Biochemist: How does a nanobody grip a site where a strand's polar backbone runs among charged side chains and greasy patches? The target is an Asp23/Gls24 family protein from Actinophytocola, possibly just one domain of it.

Target sequence: MTAATDLVHDLLAALAGVPGLRPATPVATGRAPWGWNRDAMAIDLNPAVSRGADAGHTVVVRVVATQLPLPPLVRRAEQALSAVLATSELPVTRLRLEVTDLDGAAFA

Starting nanobody: EVQLVESGGGVVQPGGSLRLSCAASGFTFSRTLMYWYRQAAGIERELIASINSGGRANYVDSVKGRFTISRDNSENTMYLQMNSLRAEDTGLYYCASLDSEIDLNGGSVRDYWGQGTLVTVSS

Here is the predicted structure of the unmutated complex.
């Protein structure tokens, strides 16, 4: 298990604790292996955006919202994800949370 | 620097039409889920429509069939066509991008809203 793999699992677990959001999982195109965790595709661990001694990863988490209102939901997700990042062995300097779509259930 | 600027609001009689525009800059508009919100006096802002990067729209029931959200990614502009306007549509209309970015060293949080454009529906 790598520090990156552990971080992705911890981020997904934290996201699962936020009702009203789900990982924005791409539609599978063919050859996905058995047991592939498609939810991990919602998370990117990008190498440092800036160069220098304090460079760290940018973590991008992509979600679909299934509930309204959005602003408090987004804030809850930011808090939960930031708590995971605060204890990560992988150096992370930025968290980007992207709501890529609203599910029709948010409008029910 | 992210900027969202709404325009096109005004005074209109019931049954009338208005077209709102949202000019966006400072981010990758073409990849961003965009929203229209409105706020009537004394009420919190409410989502009325959203449009994803591929152009798929969602609407709340109260505007469905009357309002059409659209986007022009080459002009970094989102639109709201409002038809069959009613008195309860009166309010301040905002465009928004609710993606956020946090600098974990500095603790910054960003939500992006325009200043709003006023729509008044009255006889």
């Amino acid at each position: 298990m790598t520090a990156a793999t552990d971080l992705v699992h911890d981020l997904l677990a934290a996201l699962a604790g936020v009702p009203g959001l789900r990982p924005a999982t791409p539609v599978a195109t063919g050859r996905a292996p058995w047991g592939w965790n498609r939810d991990a595709m919602a998370i990117d661990l990008n190498p440092a955006v800036s160069r220098g001694a304090d460079a760290g990863h940018t973590v991008v988490v992509r979600v679909v919202a299934t509930q309204l209102p959005l602003p408090p939901l987004v804030r809850r997700a930011e808090q939960a994800l930031s708590a995971v990042l605060a204890t990560s062995e992988l150096p992370v300097t930025r968290l980007r949370l992207e709501v890529t779509d609203l599910d029709g259930a948010a409008f029910a | 620097e992210v900027q969202l600027v709404e325009s096109g609001g005004g005074v209109v009689q019931p049954g009338g039409s208005l077209r709102l525009s949202c000019a966006a800059s400072g981010f990758t508009f073409s990849r961003t889920l965009m929203y229209w919100y409105r706020q009537a006096a004394g009420i919190e802002r409410e989502l009325i429509a959203s449009i994803n990067s591929g152009g798929r729209a969602n609407y709340v029931d109260s505007v469905k069939g009357r309002f059409t959200i659209s986007r022009d990614n080459s002009e970094n502009t989102m639109y709201l066509q409002m038809n069959s306007l009613r008195a309860e549509d009166t309010g301040l209309y905002y465009c928004a991008s609710l993606d956020s970015e946090i600098d974990l060293n500095g603790g910054s949080v960003r939500d992006y809203w325009g200043q709003g454009t006023l729509v008044t529906v009255s006889s």

Structural biologist: The structures and binding changes here are all computed, and none is measured. Numbering is sequential along each chain rather than by an antibody scheme, and residues are the binder's unless I call them the target's. Each trial modifies the best design so far, the template.

Biochemist: What happens with the replacements R56K and L98S?

Structural biologist: R56 in CDR2 forms a salt bridge with target D101, and L98 in CDR3 rests against target L70. The pair gives a large predicted loss, so the starting design remains the template. The variant cannot be placed reliably, leaving no contacts to explain why.

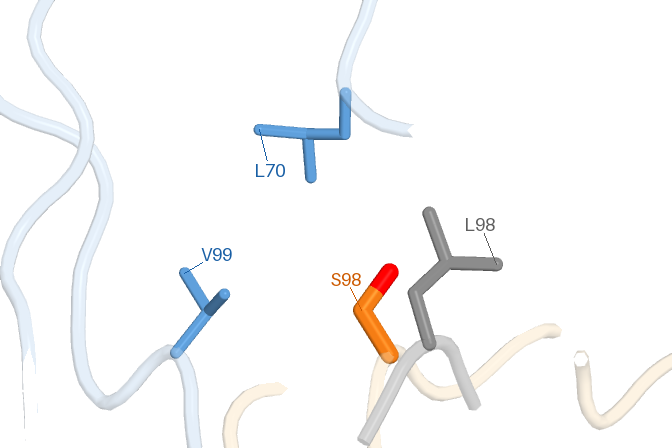
L98S near target L70 and V99, with the old side chain gray, the new one orange and target residues blue. Here and below, any dashes link polar atoms that lie close in one sampled model; the description keeps to bonds found in a majority of the models.

Biochemist: And L98G with D99R?

Structural biologist: L98 touches target L70, while D99 hydrogen-bonds to the backbone of target V99 and lies against the like-charged target E98. Predicted binding is stronger, and both replacements enter the template. G98 bonds backbone to backbone with target V99, and R99 lies against target R96 and E98. Glycine may let the main chains approach, though either replacement could be responsible.

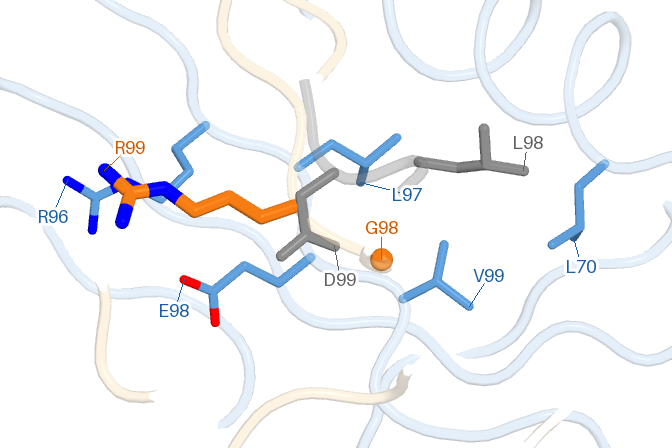
D99R and L98G with target L70 and R96 to V99.

Biochemist: What about G98L with I102F?

Structural biologist: G98 has that backbone bond; I102, further along CDR3, contacts target E78 and L95 and pairs with the latter's backbone. This is predicted to be harmful. F102 keeps those contacts, but L98 trades its bond for target L70 and V74, and S100 loses a hydrogen bond to target E78. Added bulk may displace the loop.

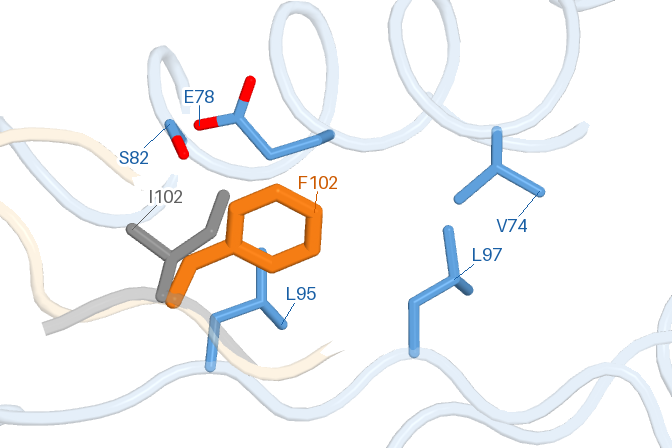
I102F among target V74, E78, S82, L95 and L97.

Biochemist: How do Y35L and I102L fare?

Structural biologist: Y35 in CDR1 leans on target L70 and L102, and I102 on target E78 and L95. The predicted gain is large, and both are carried forward. L35 only grazes its neighbours, and binder L102 retains just the backbone bond. Thinner contacts do not explain a gain, although relief of crowding might.

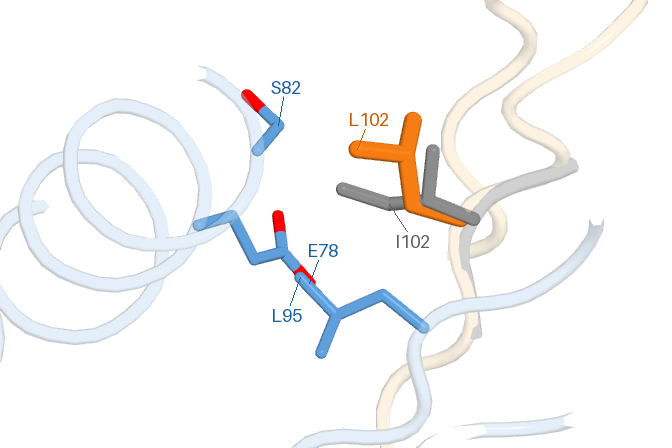
I102L beside target E78, S82 and L95.

Biochemist: What comes of R56K with N105T?

Structural biologist: R56 engages target D101 and the backbone of target L102; N105 in CDR3 skims target A53 and T93. The pair is predicted to be harmless, with no real gain, so the template stays. K56 keeps only the salt bridge, and T105 settles against target T93. Lysine seems adequate, which casts suspicion on L98S in the first trial, albeit in a different template.

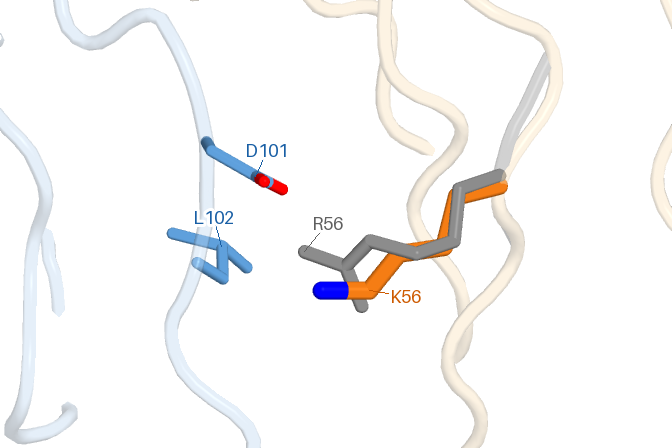
R56K with target D101 and L102.

Biochemist: And G98Y with L102I?

Structural biologist: G98 and L102 pair with the backbone at target V99 and L95, respectively. Predicted binding is much weaker. Yet both bonds survive, Y98 reaches target L70, P71 and V74, and I102 regains its side-chain contacts. Perhaps the extra packing comes with strain.

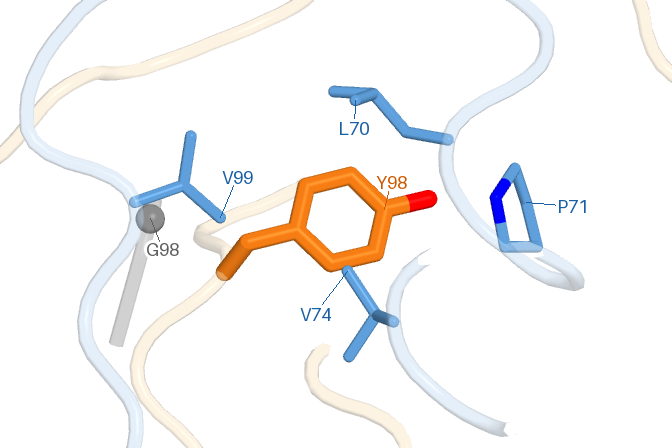
G98Y among target L70, P71, V74 and V99.

Biochemist: What do R99K and D111Y do?

Structural biologist: R99 sits against the similarly positive target R96, and D111 in CDR3 forms a salt bridge with target R75. The result is a predicted loss. K99 gains a bridge to target E98, but Y111 merely brushes target L70. The lost ion pair may outweigh the new one.

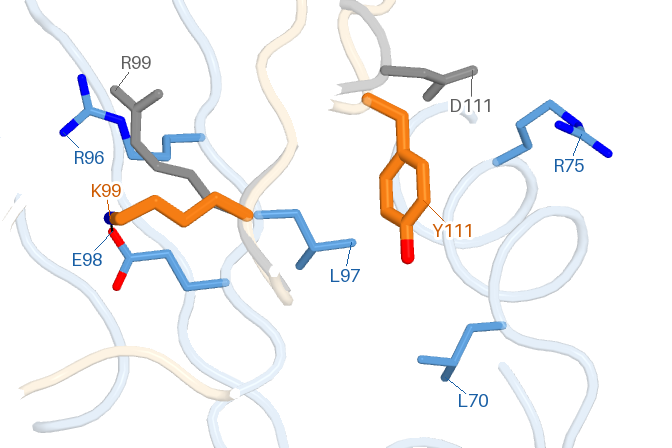
R99K and D111Y with target L70, R75, R96 and E98.

Biochemist: How about L35Y with R99N?

Structural biologist: L35 lightly touches target L70 and L102, and R99 contacts target R96. Together the replacements are predicted to be very harmful. Y35 presses on both leucines and N99 on target E98, while L47, S50 and V60 lose target L68, L102 and F107, respectively. Tyrosine may wedge that face of the nanobody away.

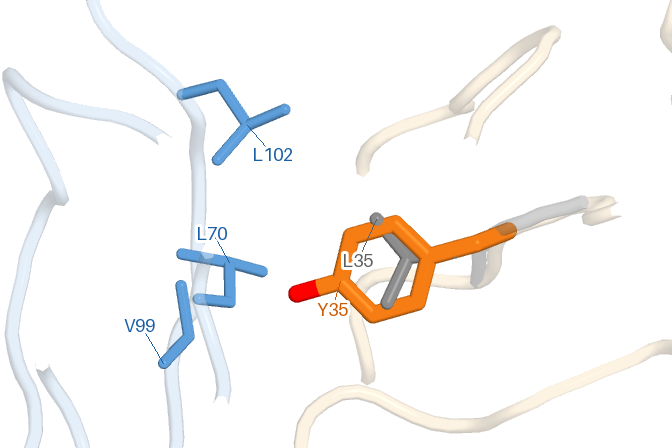
L35Y beside target L70, V99 and L102.

Biochemist: And D103N with L104D, in CDR3?

Structural biologist: D103 hardly reaches target T93, whereas L104 nestles among target L85, V92, T93 and R94. Predicted binding weakens. N103 stays peripheral, and D104 holds only target T93, backbone bond included. A carboxylate probably suits this partly hydrophobic patch poorly.

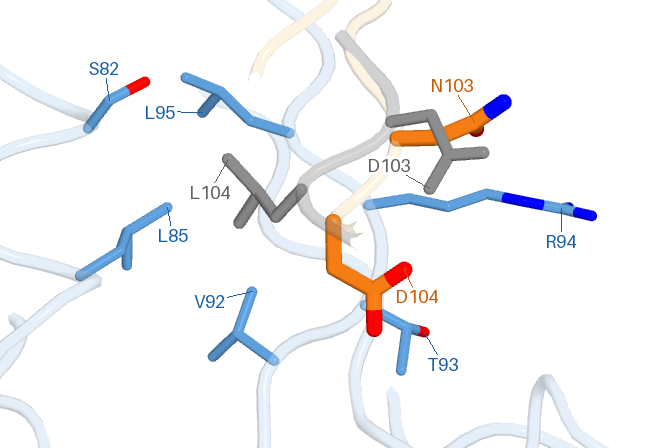
L104D and D103N with target S82, L85 and V92 to L95.

Biochemist: What follows from L35I with R99Y?

Structural biologist: L35 grazes target L70 and L102, with R99 against target R96. There is a predicted loss. Y99 hydrogen-bonds to target R96 and touches target E98, but I35 grazes only target L70, and S50 and V60 lose their contacts again. Isoleucine's branching near the backbone may fit less well, though its effect is not isolated.

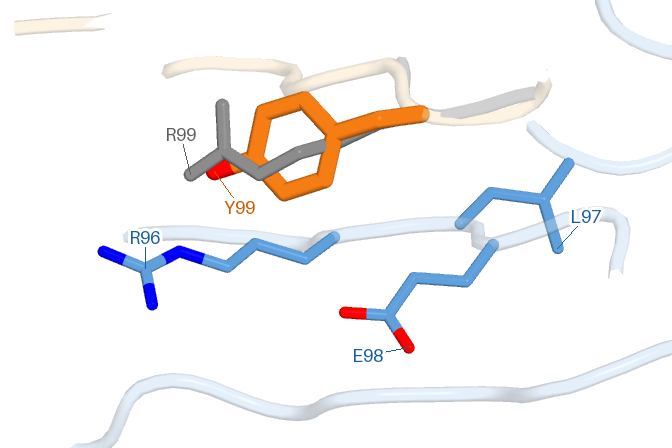
R99Y with target R96, L97 and E98.

Biochemist: Suppose L35Y comes with D111L?

Structural biologist: L35 has those light contacts, and D111 its bridge to target R75. Predicted binding is far weaker. Y35 meets target L70 and L102, while L111 loses the bridge and just skirts target P71 and V74. Crowding at 35 and the missing charge could both contribute.

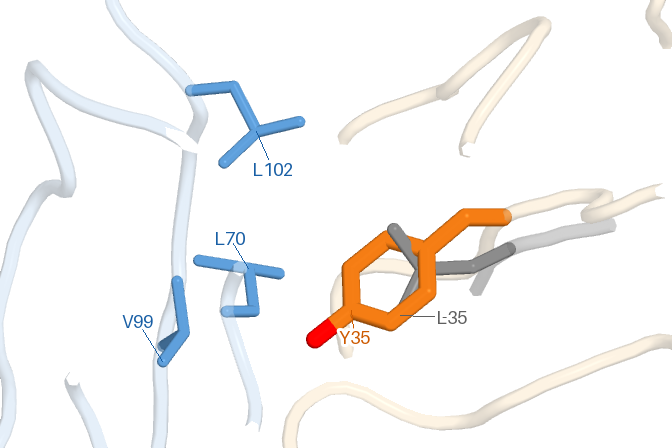
L35Y with target L70, V99 and L102.

Biochemist: What about R99D with G106S?

Structural biologist: R99 lies against target R96, and G106 in CDR3 has no lasting target contact. This is predicted to be helpful, and both join the template. D99 forms a salt bridge with target R96 despite the nearby target E98, and L104 adds target S82. S106 finds no stable partner, so charge pairing is the likelier cause. The earlier gain with D99R may thus have come from L98G.

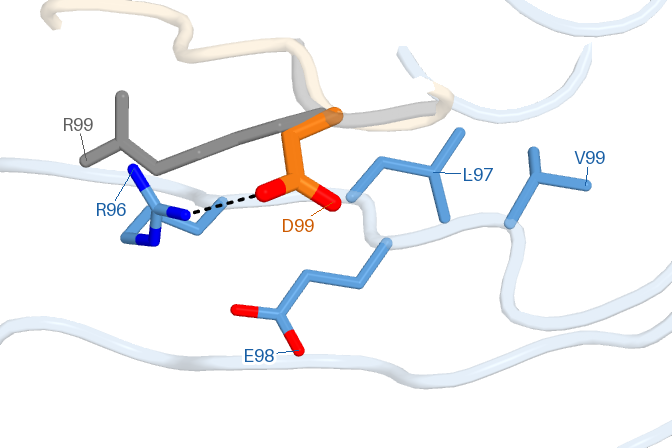
R99D beside target R96, L97, E98 and V99.

Biochemist: How does that template take G98L with N105D?

Structural biologist: G98 bonds to the backbone of target V99, and N105 brushes target T93. A large predicted loss follows. D105 remains marginal, while L98 exchanges the backbone bond for target L70, and S50 loses target L102. Again, a side chain at 98 seems to disturb the fit.

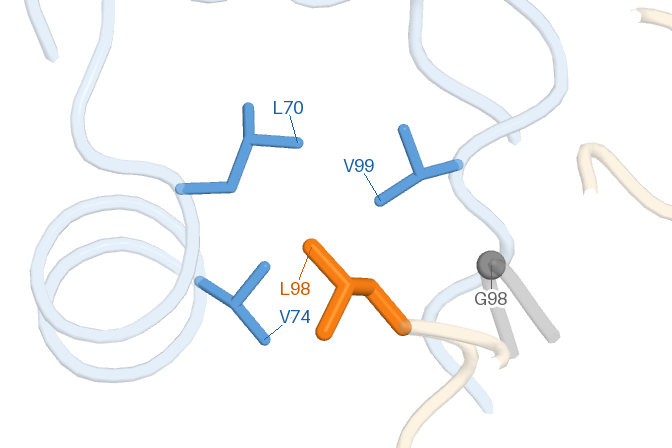
G98L near target L70, V74 and V99.

Biochemist: And L33M with L102F?

Structural biologist: L33 in CDR1 spans target V99 to L102, and binder L102 contacts target L95. Predicted binding is about unchanged, so the template stands. M33 covers the same stretch. F102 keeps the backbone bond and adds target V74 and E78, but S100 loses target E78 and L104 loses target S82. These shifts may cancel.

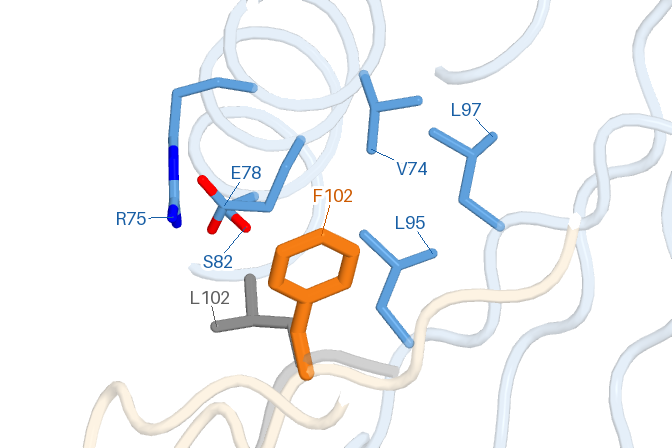
L102F among target V74, E78, S82, L95 and L97.

Biochemist: What of L33Y with L102Q?

Structural biologist: The same leucines cover target V99 to L102 and target L95. This pair is predicted to be very harmful. No trustworthy bound arrangement emerges, so excess bulk at 33 or polarity at 102 is only a guess.

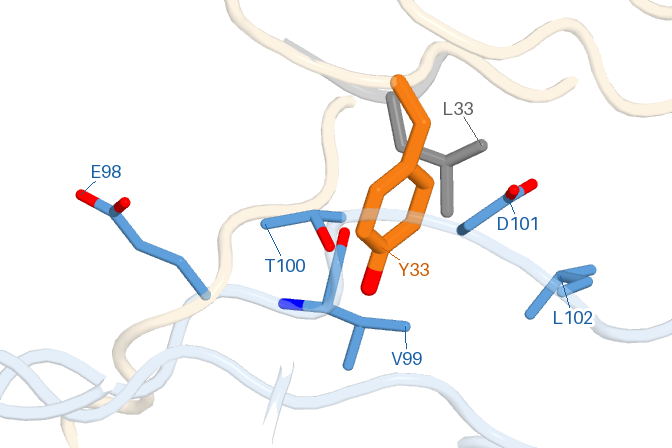
L33Y, laid onto the earlier design's pose, with target E98 to L102.

Biochemist: What happens with E101W and L104V?

Structural biologist: E101 in CDR3 bridges to target R94 and touches target R96; L104 fills the patch around target L85 and V92. Predicted binding is weaker. W101 still touches target R96 but has no salt bridge, and V104 keeps everything except target S82. Lost charge or shorter reach could account for it.

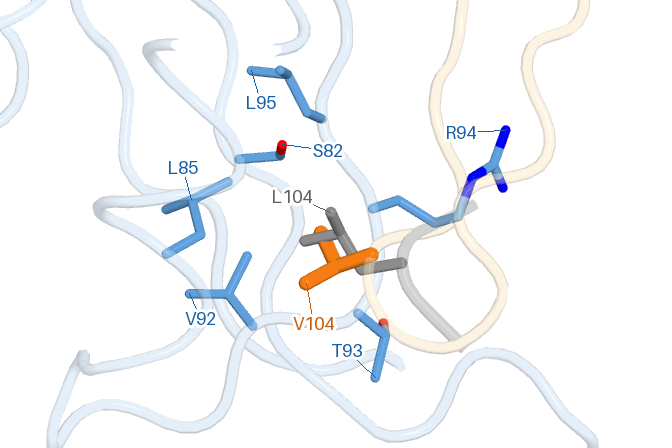
L104V with target S82, L85 and V92 to L95.

Biochemist: And L33F with G98L?

Structural biologist: L33 lies along target V99 to L102, and G98 pairs with target V99. The outcome is a predicted loss. F33 preserves its contacts, whereas L98 gives up the backbone bond for target L70, and S50 and L104 lose some packing. The recurring pattern points toward G98L.

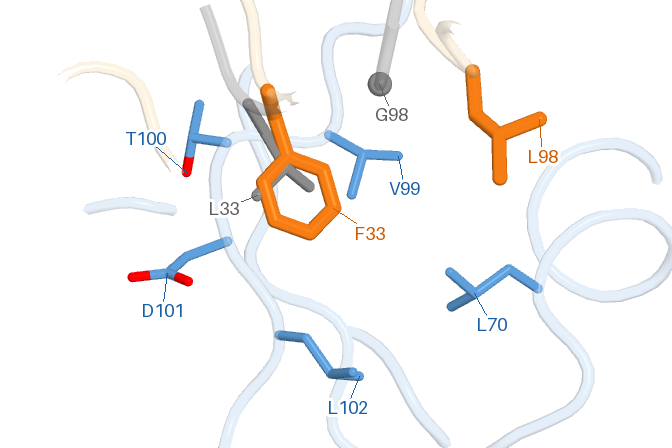
L33F and G98L with target L70 and V99 to L102.

Biochemist: How about N58V with G98E?

Structural biologist: N58 in CDR2 hydrogen-bonds to the backbone of target L102 and touches target F107; G98 has its bond to target V99. The predicted loss is large. Both bonds vanish, although V58 retains target F107. E98 lies among target L70, P71 and V99, nonpolar surroundings that probably penalize a charge.

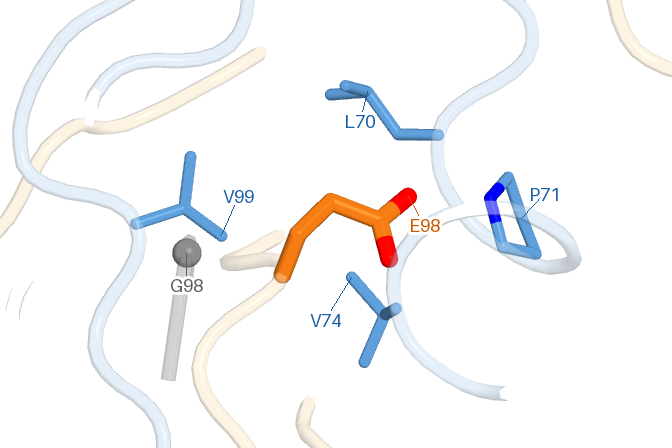
G98E among target L70, P71, V74 and V99.

Biochemist: What do S100T and E101K give?

Structural biologist: S100 hydrogen-bonds to target E78 and the backbone of target L97, and E101 pairs with target R94. Predicted binding is much weaker. T100 keeps serine's bonds, but K101 loses the salt bridge and scarcely meets target L95 and R96. A positive charge beside the target's arginines is the likelier problem.

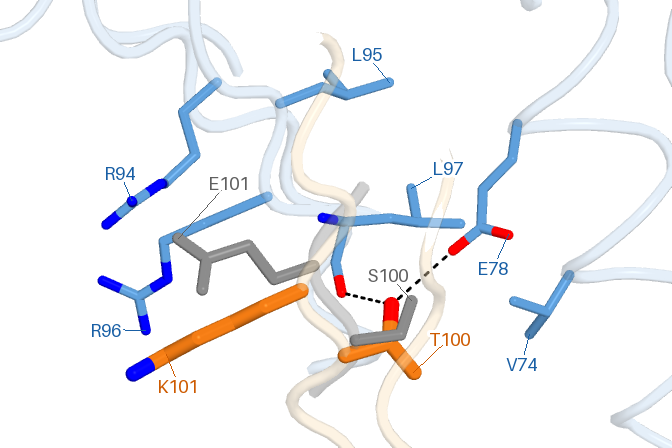
S100T and E101K with target V74, E78 and R94 to L97.

Biochemist: Which design comes out best overall?

Structural biologist: The template formed by R99D and G106S, whose predicted binding is far stronger than the starting design's, with a confidently modelled interface. It carries Y35L, L98G, I102L and G106S, position 99 having returned to aspartate.

Final sequence: EVQLVESGGGVVQPGGSLRLSCAASGFTFSRTLMLWYRQAAGIERELIASINSGGRANYVDSVKGRFTISRDNSENTMYLQMNSLRAEDTGLYYCASGDSELDLNSGSVRDYWGQGTLVTVSS

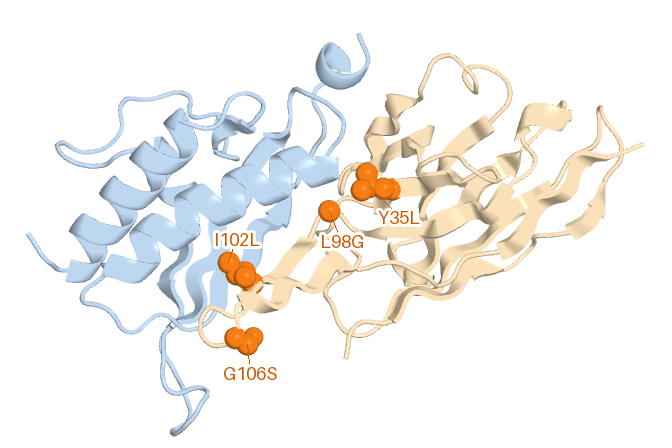
The final complex, target pale blue and binder pale orange, with side chains that differ from the start as orange spheres.

Biochemist: So what does this target want from a binder?

Structural biologist: The predictions favor a CDR3 that runs along the target's strand, with the backbones of G98, S100, L102 and L104 bonding to target V99, L97, L95 and T93, respectively. They favor acidic side chains at 99 and 101, facing target R96 and R94, and leucines at 102 and 104. Aspartate also seems worth keeping at 111, although its bridge to target R75 is not among the final model's main contacts.

Outside CDR3, the modelled interface uses a hydrophobic residue at 33, leucine or possibly methionine, over target V99 to L102. N52 and a positive charge at 56 meet target D101, N58 bonds to the neighbouring backbone, and S50 touches target L102. Framework L47 and V60 cover target F107.

Because replacements come in pairs, single-position preferences remain inferences. Still, the predictions favor glycine at 98 and leucine at 35, and disfavor bulk at 98, tyrosine at 35, a positive charge at 101 and an acid at 104. Extra side-chain contact appears to matter less here than leaving room for the backbones to pair.